# Tuning a minibinder against a MoaD/ThiS family protein

The target is a MoaD/ThiS family protein from Bacillota.

Target sequence: MKVKFFALLREITGLKETDAFQGATVRELLESLCAKYGRRLEEWVFAPREAQGPRSLSGNVIILVNGRAIEHLAGLETPLKKTDEVAIFPKLAGG

Starting minibinder: PSELERLKLIIRLLEAFARNLERHIDIAENDPEEFARIWRSFVRRSGLERFERMSLEEGRRWWIEDLKDMLSHVQKVLRDLRAAVKALQ

Computed backbone of the complex, before any changes:
């Protein structure tokens, strides 16, 4: 699948886009990306770790799958296909 | 909420994001003192040496180019979503 990065996320990853990562869900894709790019990316995409349960999405990004915000799909559990496009936008201050 | 209502909520979210991008582009193009404050805050938050090494003018050019690219992407998505809403009405 194709993943696109914008703004600060391009600087953290060094990429405008990549097809080198996989995941059956958005969560798995983000975990794979964070394994490569470390805590800097993790802090942008995931909320601080809770004592219980899986990590939730941060309030600092917008994630689109084929142009649809994941909040209107299954969130982090949205299934992904090899042909999907995932776009990750950082939210700007004040916006 | 219905599919139509959810699409309208996505559209509102992306419209607000696009307006914020347009505002930041306008500031960078037309308000150098305000841009300088925004840029310095961005550089501090980023913690990245590459941005710290940029002159203010280099940062302005990078910022405008990056925001315009992002805005173009969001506008394409909005165009498709609006067409989908129209088809459901």
């Amino acid at each position: 699948m194709k993943v696109k990065f914008f703004a600060l996320l391009r600087e953290i990853t060094g990429l405008k886009e990549t097809d080198a990562f996989q995941g059956a869900t958005v969560r798995e894709l983000l975990e794979s990306l964070c394994a490569k790019y470390g805590r800097r990316l993790e802090e942008w995409v995931f909320a601080p770790r809770e004592a219980q349960g899986p990590r939730s999405l941060s309030g600092n990004v917008i994630i689109l799958v084929n142009g649809r915000a994941i909040e209107h799909l299954a969130g982090l559990e949205t299934p992904l296909k090899k042909t999907d496009e995932v776009a990750i936008f950082p939210k700007l201050a004040g916006g | 909420p219905s599919e139509l209502e959810r699409l309208k909520l996505i559209i509102r979210l992306l419209e607000a994001f696009a307006r914020n991008l347009e505002r930041h582009i306008d500031i960078a193009e037309n308000d150098p003192e305000e841009f300088a404050r925004i840029w310095r805050s961005f550089v501090r938050r980023s913690g990245l040496e590459r941005f710290e090494r940029m002159s203010l003018e280099e940062g302005r050019r990078w910022w405008i180019e990056d925001l315009k690219d992002m805005l173009s992407h969001v506008q394409k998505v909005l165009r498709d979503l609006r067409a989908a809403v129209k088809a459901l009405q």

Every structure and binding outcome here is a computer prediction, not a measurement.

## Trial 1: I38V/S46A

What's the call on I38V/S46A: keep, cut or indifferent?

Result: Indifferent; predicted binding is flat, so the starting design remains the current lead. Both swaps are in binder helix 2. Ile38 has no consistent target contact, while Ser46 hydrogen-bonds to target Arg40 through a backbone atom. The variant's placement is uncertain, so that bond's fate is unknown.

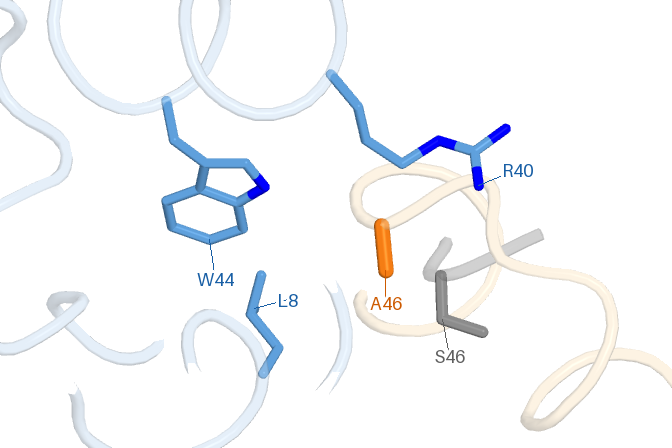
S46A near target Leu8, Arg40 and Trp44, with the old side chain gray, the new one orange and target residues blue. Throughout, dashed lines are the polar contacts of just the one model drawn; some don't hold up in repeat predictions, and the text doesn't count them.

## Trial 2: F42A/S46L

Would dropping F42A/S46L mean missing a better binder?

Result: No; predicted binding declines. In binder helix 2, Phe42 rests against target Leu8. Alanine may leave that greasy side chain uncovered, or leucine may crowd position 46. The complex is too uncertain to say which.

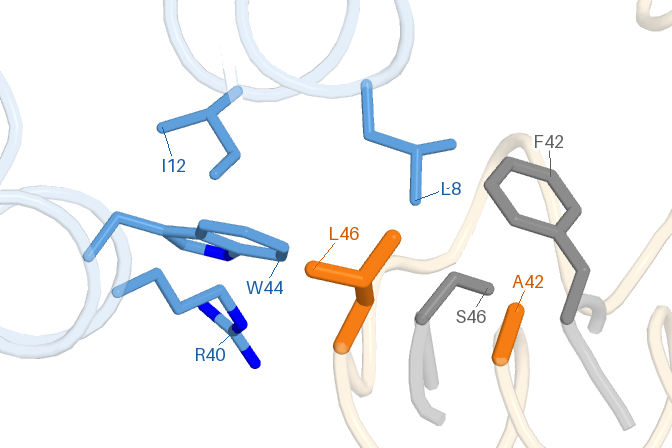
F42A/S46L near target Leu8, Ile12, Arg40 and Trp44.

## Trial 3: R23L

Would R23L lose grip on the target?

Result: No, its modelled grip stays about the same. Arg23, in binder helix 1, only grazes Ala93 and Gly94 in the target's tail. Leucine's position is unresolved, but the charge appears to add little at this stage.

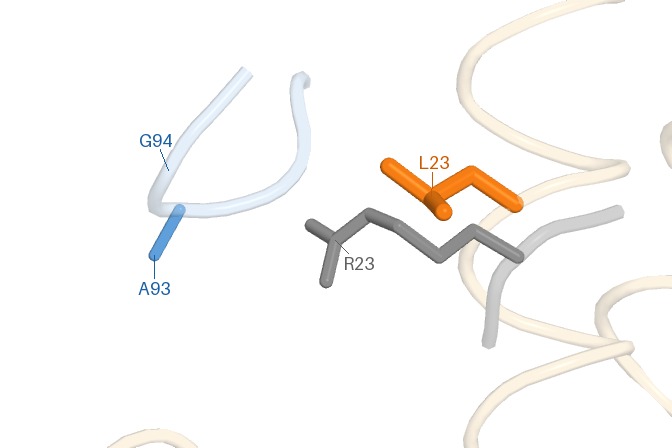
R23L beside target Ala93 and Gly94.

## Trial 4: L7M/V74L

Does L7M/V74L bind better or worse than the current lead?

Result: Neither; the prediction is about level. In binder helix 1, Met7 gives up leucine's faint contact with target Arg68. In helix 4, Val74 sits against target Phe89, whereas the longer leucine merely brushes Leu64. Binder Phe51 gains target Leu8, but Asn20, Leu48 and Trp62 each lose a contact.

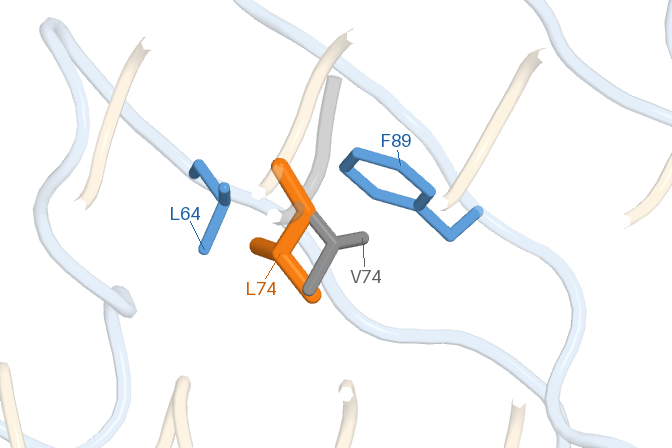
V74L near target Leu64 and Phe89.

## Trial 5: D69T

Is it fair to say D69T outperforms the current lead?

Result: No, it is predicted to underperform. Asp69, in binder helix 4, forms a salt bridge with target Arg10. Threonine is uncharged, so losing that pairing is the likely cost, though the variant cannot be placed reliably.

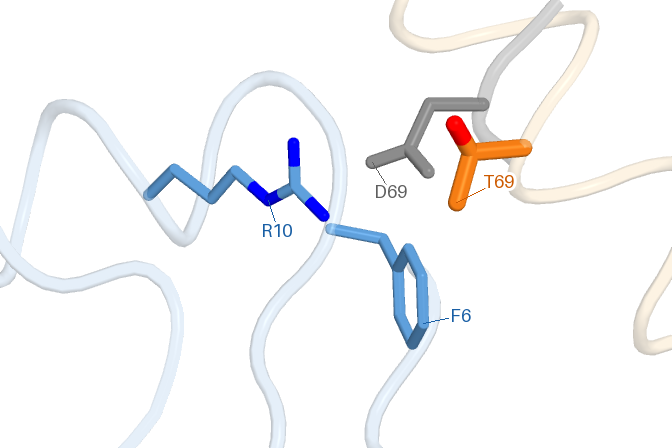
D69T near target Phe6 and Arg10.

## Trial 6: L14F/N20D

Does L14F/N20D affect binding?

Result: It seems to: predicted binding weakens. In binder helix 1, Leu14 skims target Ile62 and Asn20 lies against Gly95. Phenylalanine adds bulk, while aspartate brings a negative charge to the target's C-terminus. Either could hurt, and no dependable arrangement emerges.

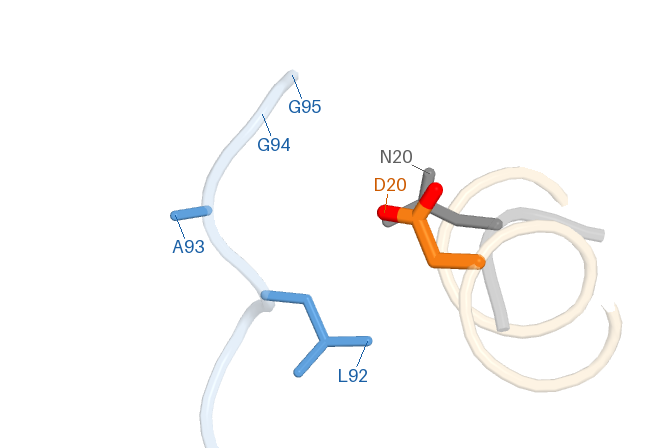
N20D beside target Leu92, Ala93, Gly94 and Gly95.

## Trial 7: E3R

Should E3R be kept or cut, or does it not matter?

Result: It hardly matters; computed binding is flat. Glu3, early in binder helix 1, makes a salt bridge with target Arg68. Arginine finds no lasting partner, while binder Phe51 picks up target Leu8. The bridge looks dispensable, perhaps because water competes for charges at a helix end.

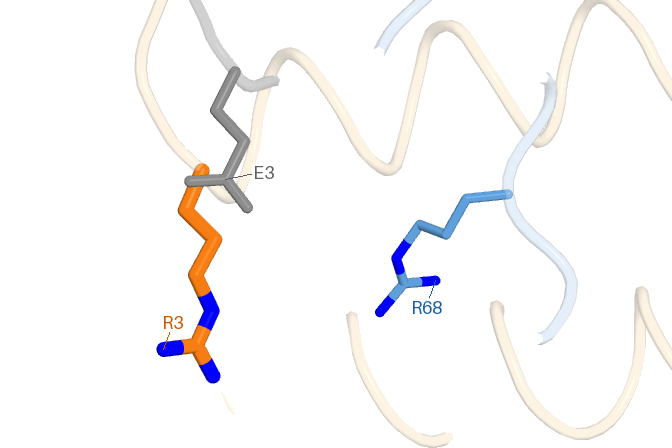
E3R near target Arg68.

## Trial 8: M70F

If I skip M70F, do I miss a better binder?

Result: No; modelled binding falls. Met70, in binder helix 4, nestles against Phe6 and Phe89 on the target's strands. A flexible methionine can probably mould to those rings better than a rigid phenylalanine, although the new geometry is uncertain.

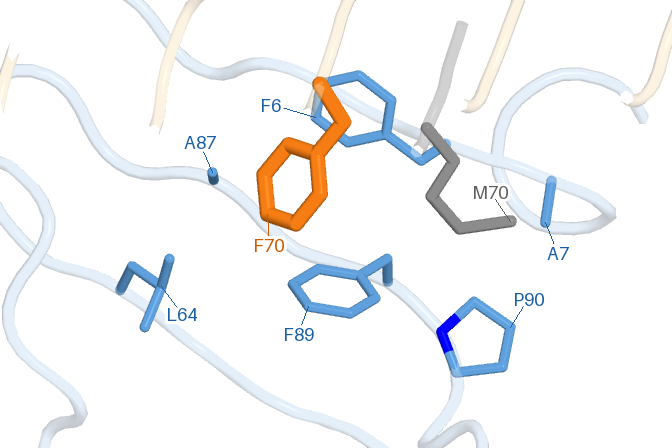
M70F among target Phe6, Ala7, Leu64, Ala87, Phe89 and Pro90.

## Trial 9: E3Y

Would E3Y loosen the binder's hold?

Result: No, the predicted hold is about unchanged. Tyrosine cannot reproduce the salt bridge from binder Glu3 to target Arg68, and its own contacts are unclear. As with E3R, that charge pair seems optional.

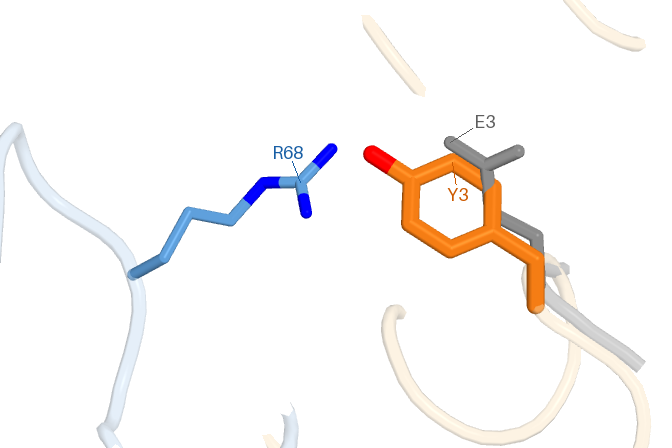
E3Y near target Arg68, with the variant laid onto the earlier design's pose.

## Trial 10: I10V/M70F

Before I order I10V/M70F, is it better or worse than the current lead?

Result: Worse; expected binding drops, with no settled binding mode. Valine shortens Ile10, which touches target His72 from binder helix 1. M70F hurts by itself, so valine's effect cannot be read here.

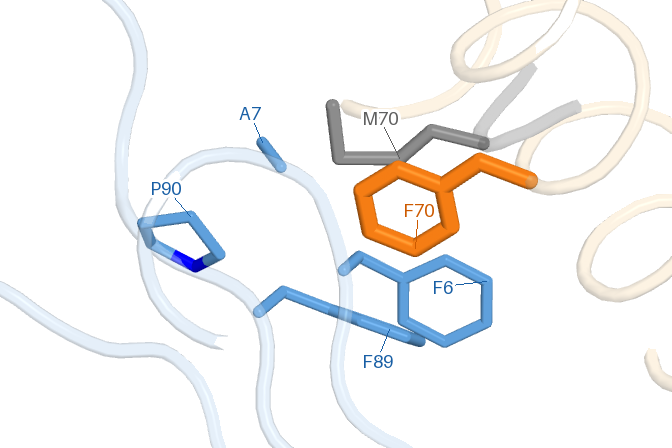
M70F near target Phe6, Ala7, Phe89 and Pro90.

## Trial 11: L14A/M70I

Can we say L14A/M70I beats the current lead?

Result: No, it falls short in the prediction. Alanine trims binder Leu14 near target Ile62, and branched isoleucine replaces Met70 against target Phe6 and Phe89. Shape may matter as much as greasiness, but the placement is doubtful and neither swap is isolated.

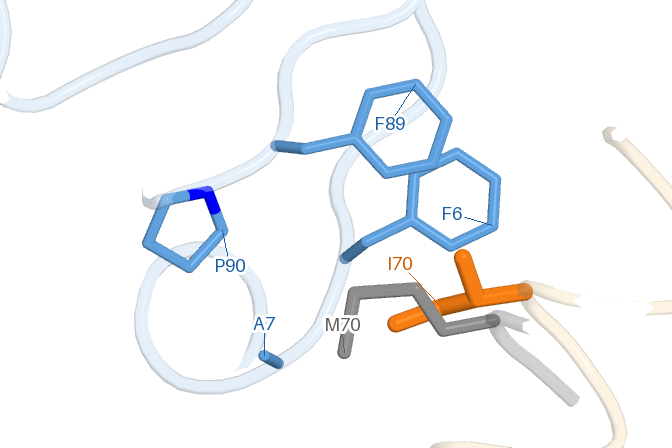
M70I near target Phe6, Ala7, Phe89 and Pro90.

## Trial 12: L9R/L14A

Does L9R/L14A change how well the binder holds on?

Result: Apparently so: computed binding weakens. In binder helix 1, Leu9 leans on target His72 and Leu14 lightly meets Ile62. Adding charge at one and shrinking the other may erode this nonpolar face, though the new contacts are unresolved.

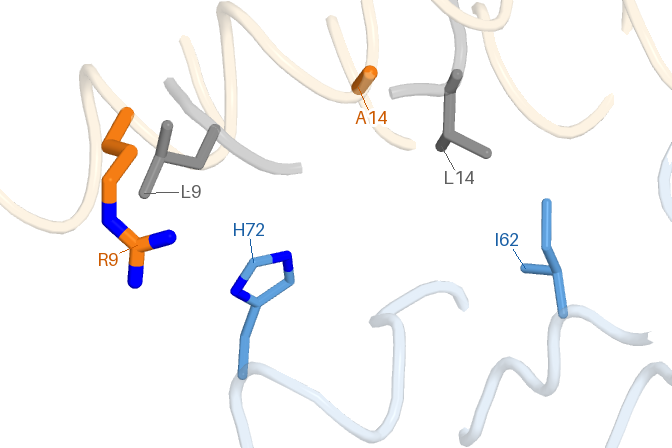
L9R/L14A near target Ile62 and His72.

## Trial 13: F51H/H73Y

Keep, cut or indifferent on F51H/H73Y?

Result: Indifferent; predicted binding barely moves. In binder helix 3, His51 drops phenylalanine's contact with target Glu11. In helix 4, Tyr73 keeps histidine's partners, target Phe6 and Phe89, reaches Lys4 and Ala87, and hydrogen-bonds to Glu85. Losses may offset those gains: binder Arg50's salt bridge to Glu11 goes, as do Asn20's and His24's contacts with the target's tail.

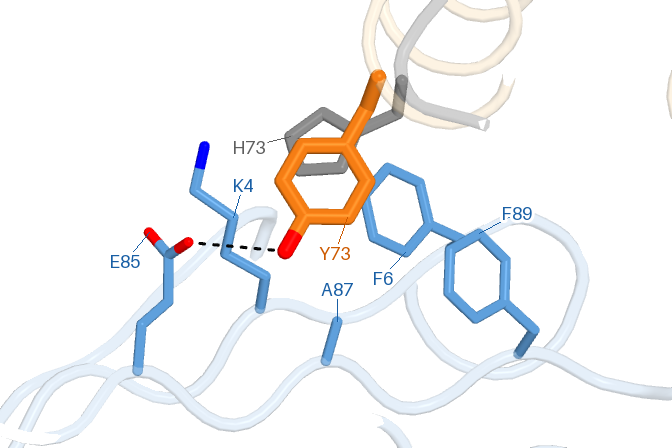
H73Y among target Lys4, Phe6, Glu85, Ala87 and Phe89.

## Trial 14: R6M/G47A

Would leaving out R6M/G47A cost me a better binder?

Result: No; modelled binding declines. Arg6, in binder helix 1, brushes target His72, and Gly47, in a binder loop, brushes target Arg40. These faint contacts don't explain the drop, and the variant's fit is uncertain. The loop may need glycine's flexibility.

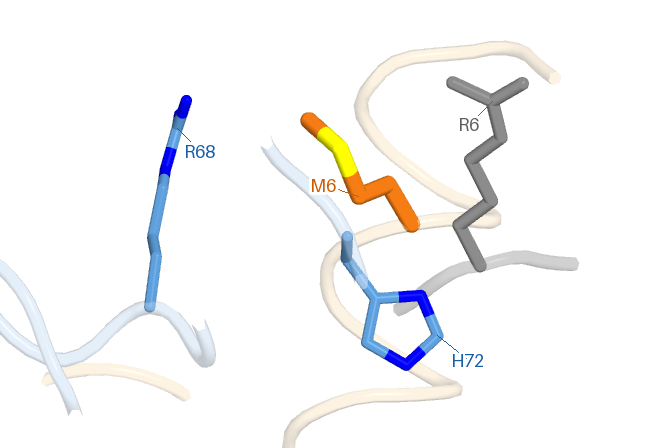
R6M near target Arg68 and His72.

## Trial 15: I10T

Would I10T weaken the grip?

Result: No, the predicted grip tightens greatly, and this becomes the current lead. In binder helix 1, Ile10 touches target His72. Threonine instead settles against Arg68 and Ala69 and hydrogen-bonds to the Ala69 backbone. It keeps isoleucine's branching but adds a hydroxyl, which plausibly anchors the helix to this target loop.

Elsewhere, binder Asn20 gains a hydrogen bond to the target's Ala93 backbone, and Arg45 gains one to Asn60. Binder Leu48 and Trp62 lose touch with target Glu11.

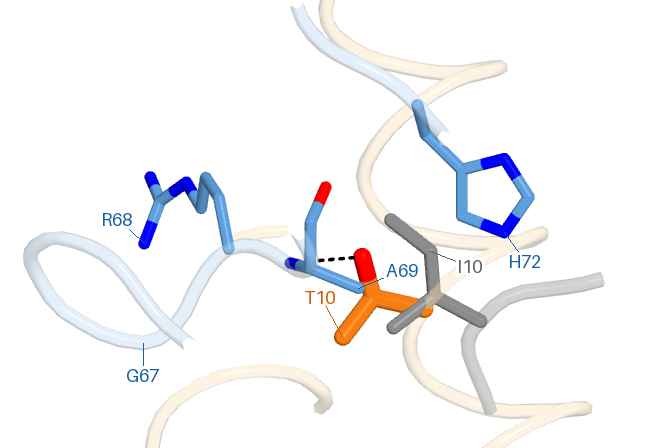
I10T beside target Gly67, Arg68, Ala69 and His72.

## Trial 16: H24N/V77T

Is H24N/V77T a better or worse order than the current lead?

Result: Better; predicted binding improves, and it takes over as the current lead. In binder helix 1, His24 contacts target Leu92 and bonds to the Ala93 backbone, while the smaller asparagine only grazes Ala93. In helix 4, Thr77 keeps valine's contact with target Gly67 but loses Leu64.

Both positions touch less, so the benefit may lie in nearby rearrangements. Binder Asn20 shifts its hydrogen bond from target Ala93 to Gly94, Arg45 bonds to the Lys91 backbone, and Leu13 meets Glu71. Binder Leu21 and Arg23 lose contacts with Leu92 and Ala93, respectively. Neither swap can be credited alone.

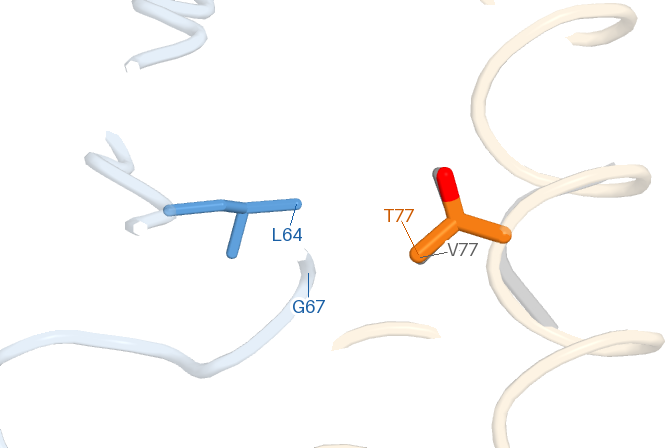
V77T near target Leu64 and Gly67.

## Trial 17: T10I

Does T10I outperform the current lead?

Result: No, it is predicted to be far worse, and the binder has no reliable placement. Restoring isoleucine removes the hydroxyl from binder Thr10, which bonds to the target's Ala69 backbone. This reversal supports that bond as a key anchor.

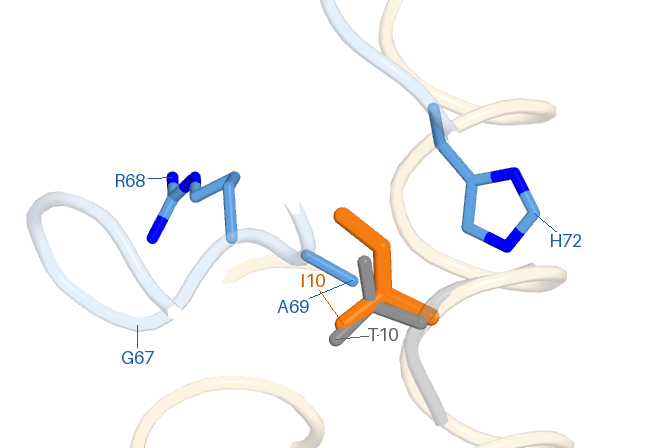
T10I near target Gly67, Arg68, Ala69 and His72, with the variant laid onto the earlier design's pose.

## Trial 18: L48E

Does L48E make a difference to binding?

Result: It seems to: modelled binding weakens sharply. From a binder loop, Leu48 tucks against target Leu8, Ile12 and Arg40. Glutamate gains a salt bridge with Arg40 but abandons the greasy contacts and sits near negatively charged Glu11, probably a poor trade. Binder Leu13, Arg45 and Trp62 also lose contacts.

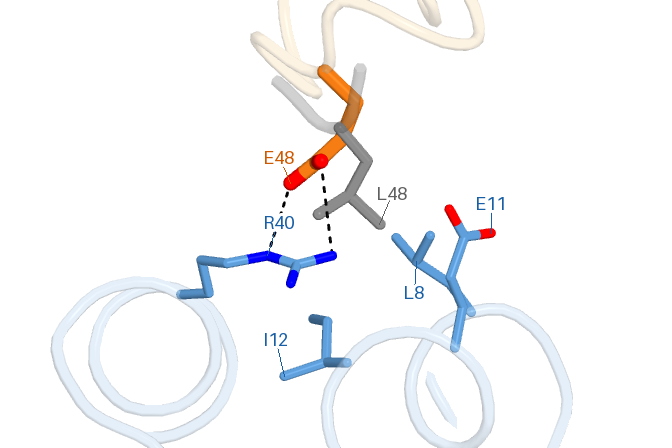
L48E among target Leu8, Glu11, Ile12 and Arg40.

## Trial 19: S46A

What's the call on S46A alone?

Result: Indifferent; predicted binding is flat, and the current lead stays. Ser46, in binder helix 2, now just skims target Leu8. Alanine skims Leu8 and Arg40, while binder Leu48 slips off Leu8. The serine hydroxyl seems unnecessary.

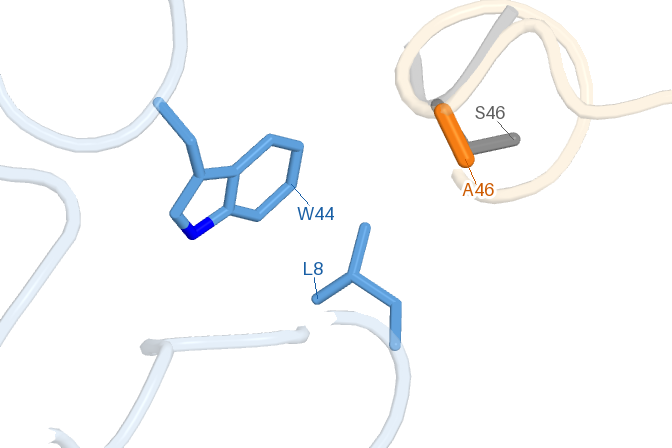
S46A near target Leu8 and Trp44.

## What this target wants

The best design carries I10T/H24N/V77T. It is predicted to bind far better than the start, with a confidently modelled interface.

Final sequence: PSELERLKLTIRLLEAFARNLERNIDIAENDPEEFARIWRSFVRRSGLERFERMSLEEGRRWWIEDLKDMLSHVQKTLRDLRAAVKALQ

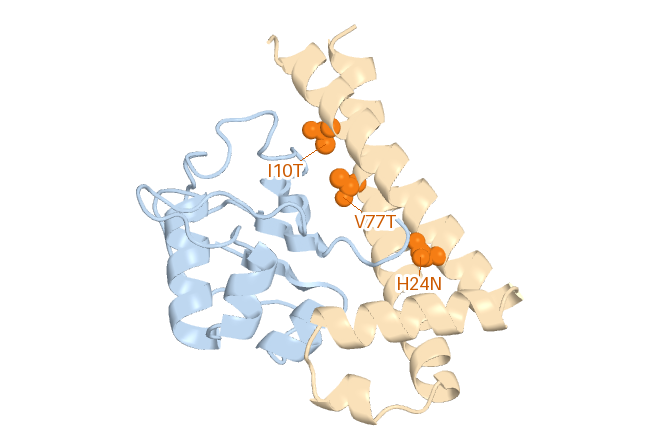
The final complex, with the target pale blue, the binder pale orange and side chains that differ from the start as orange spheres.

Above all, the predictions favor threonine at binder position 10, hydrogen-bonding to the backbone of target Ala69. They also favor Asn24 and Thr77 as a pair, in a design where binder Asn20, Arg23 and Arg45 bond to the backbone of the target's tail.

Two greasy patches carry much of the remaining modelled interface. Target Phe6 and Phe89 suit a flexible binder Met70, with Phe17, His73 and Val74 alongside. Target Leu8 and Ile12 suit a nonpolar binder Leu48, with Phe42, Phe51 and Trp62 also covering Leu8. Among the charges, binder Asp69 opposite target Arg10 looks worth keeping, while Glu3 appears replaceable.

The predictions argue against isoleucine at binder position 10, glutamate at 48, threonine at 69 and phenylalanine at 70. Swaps at Leu14 and Phe42 deserve caution too, though they lose ground only in combinations.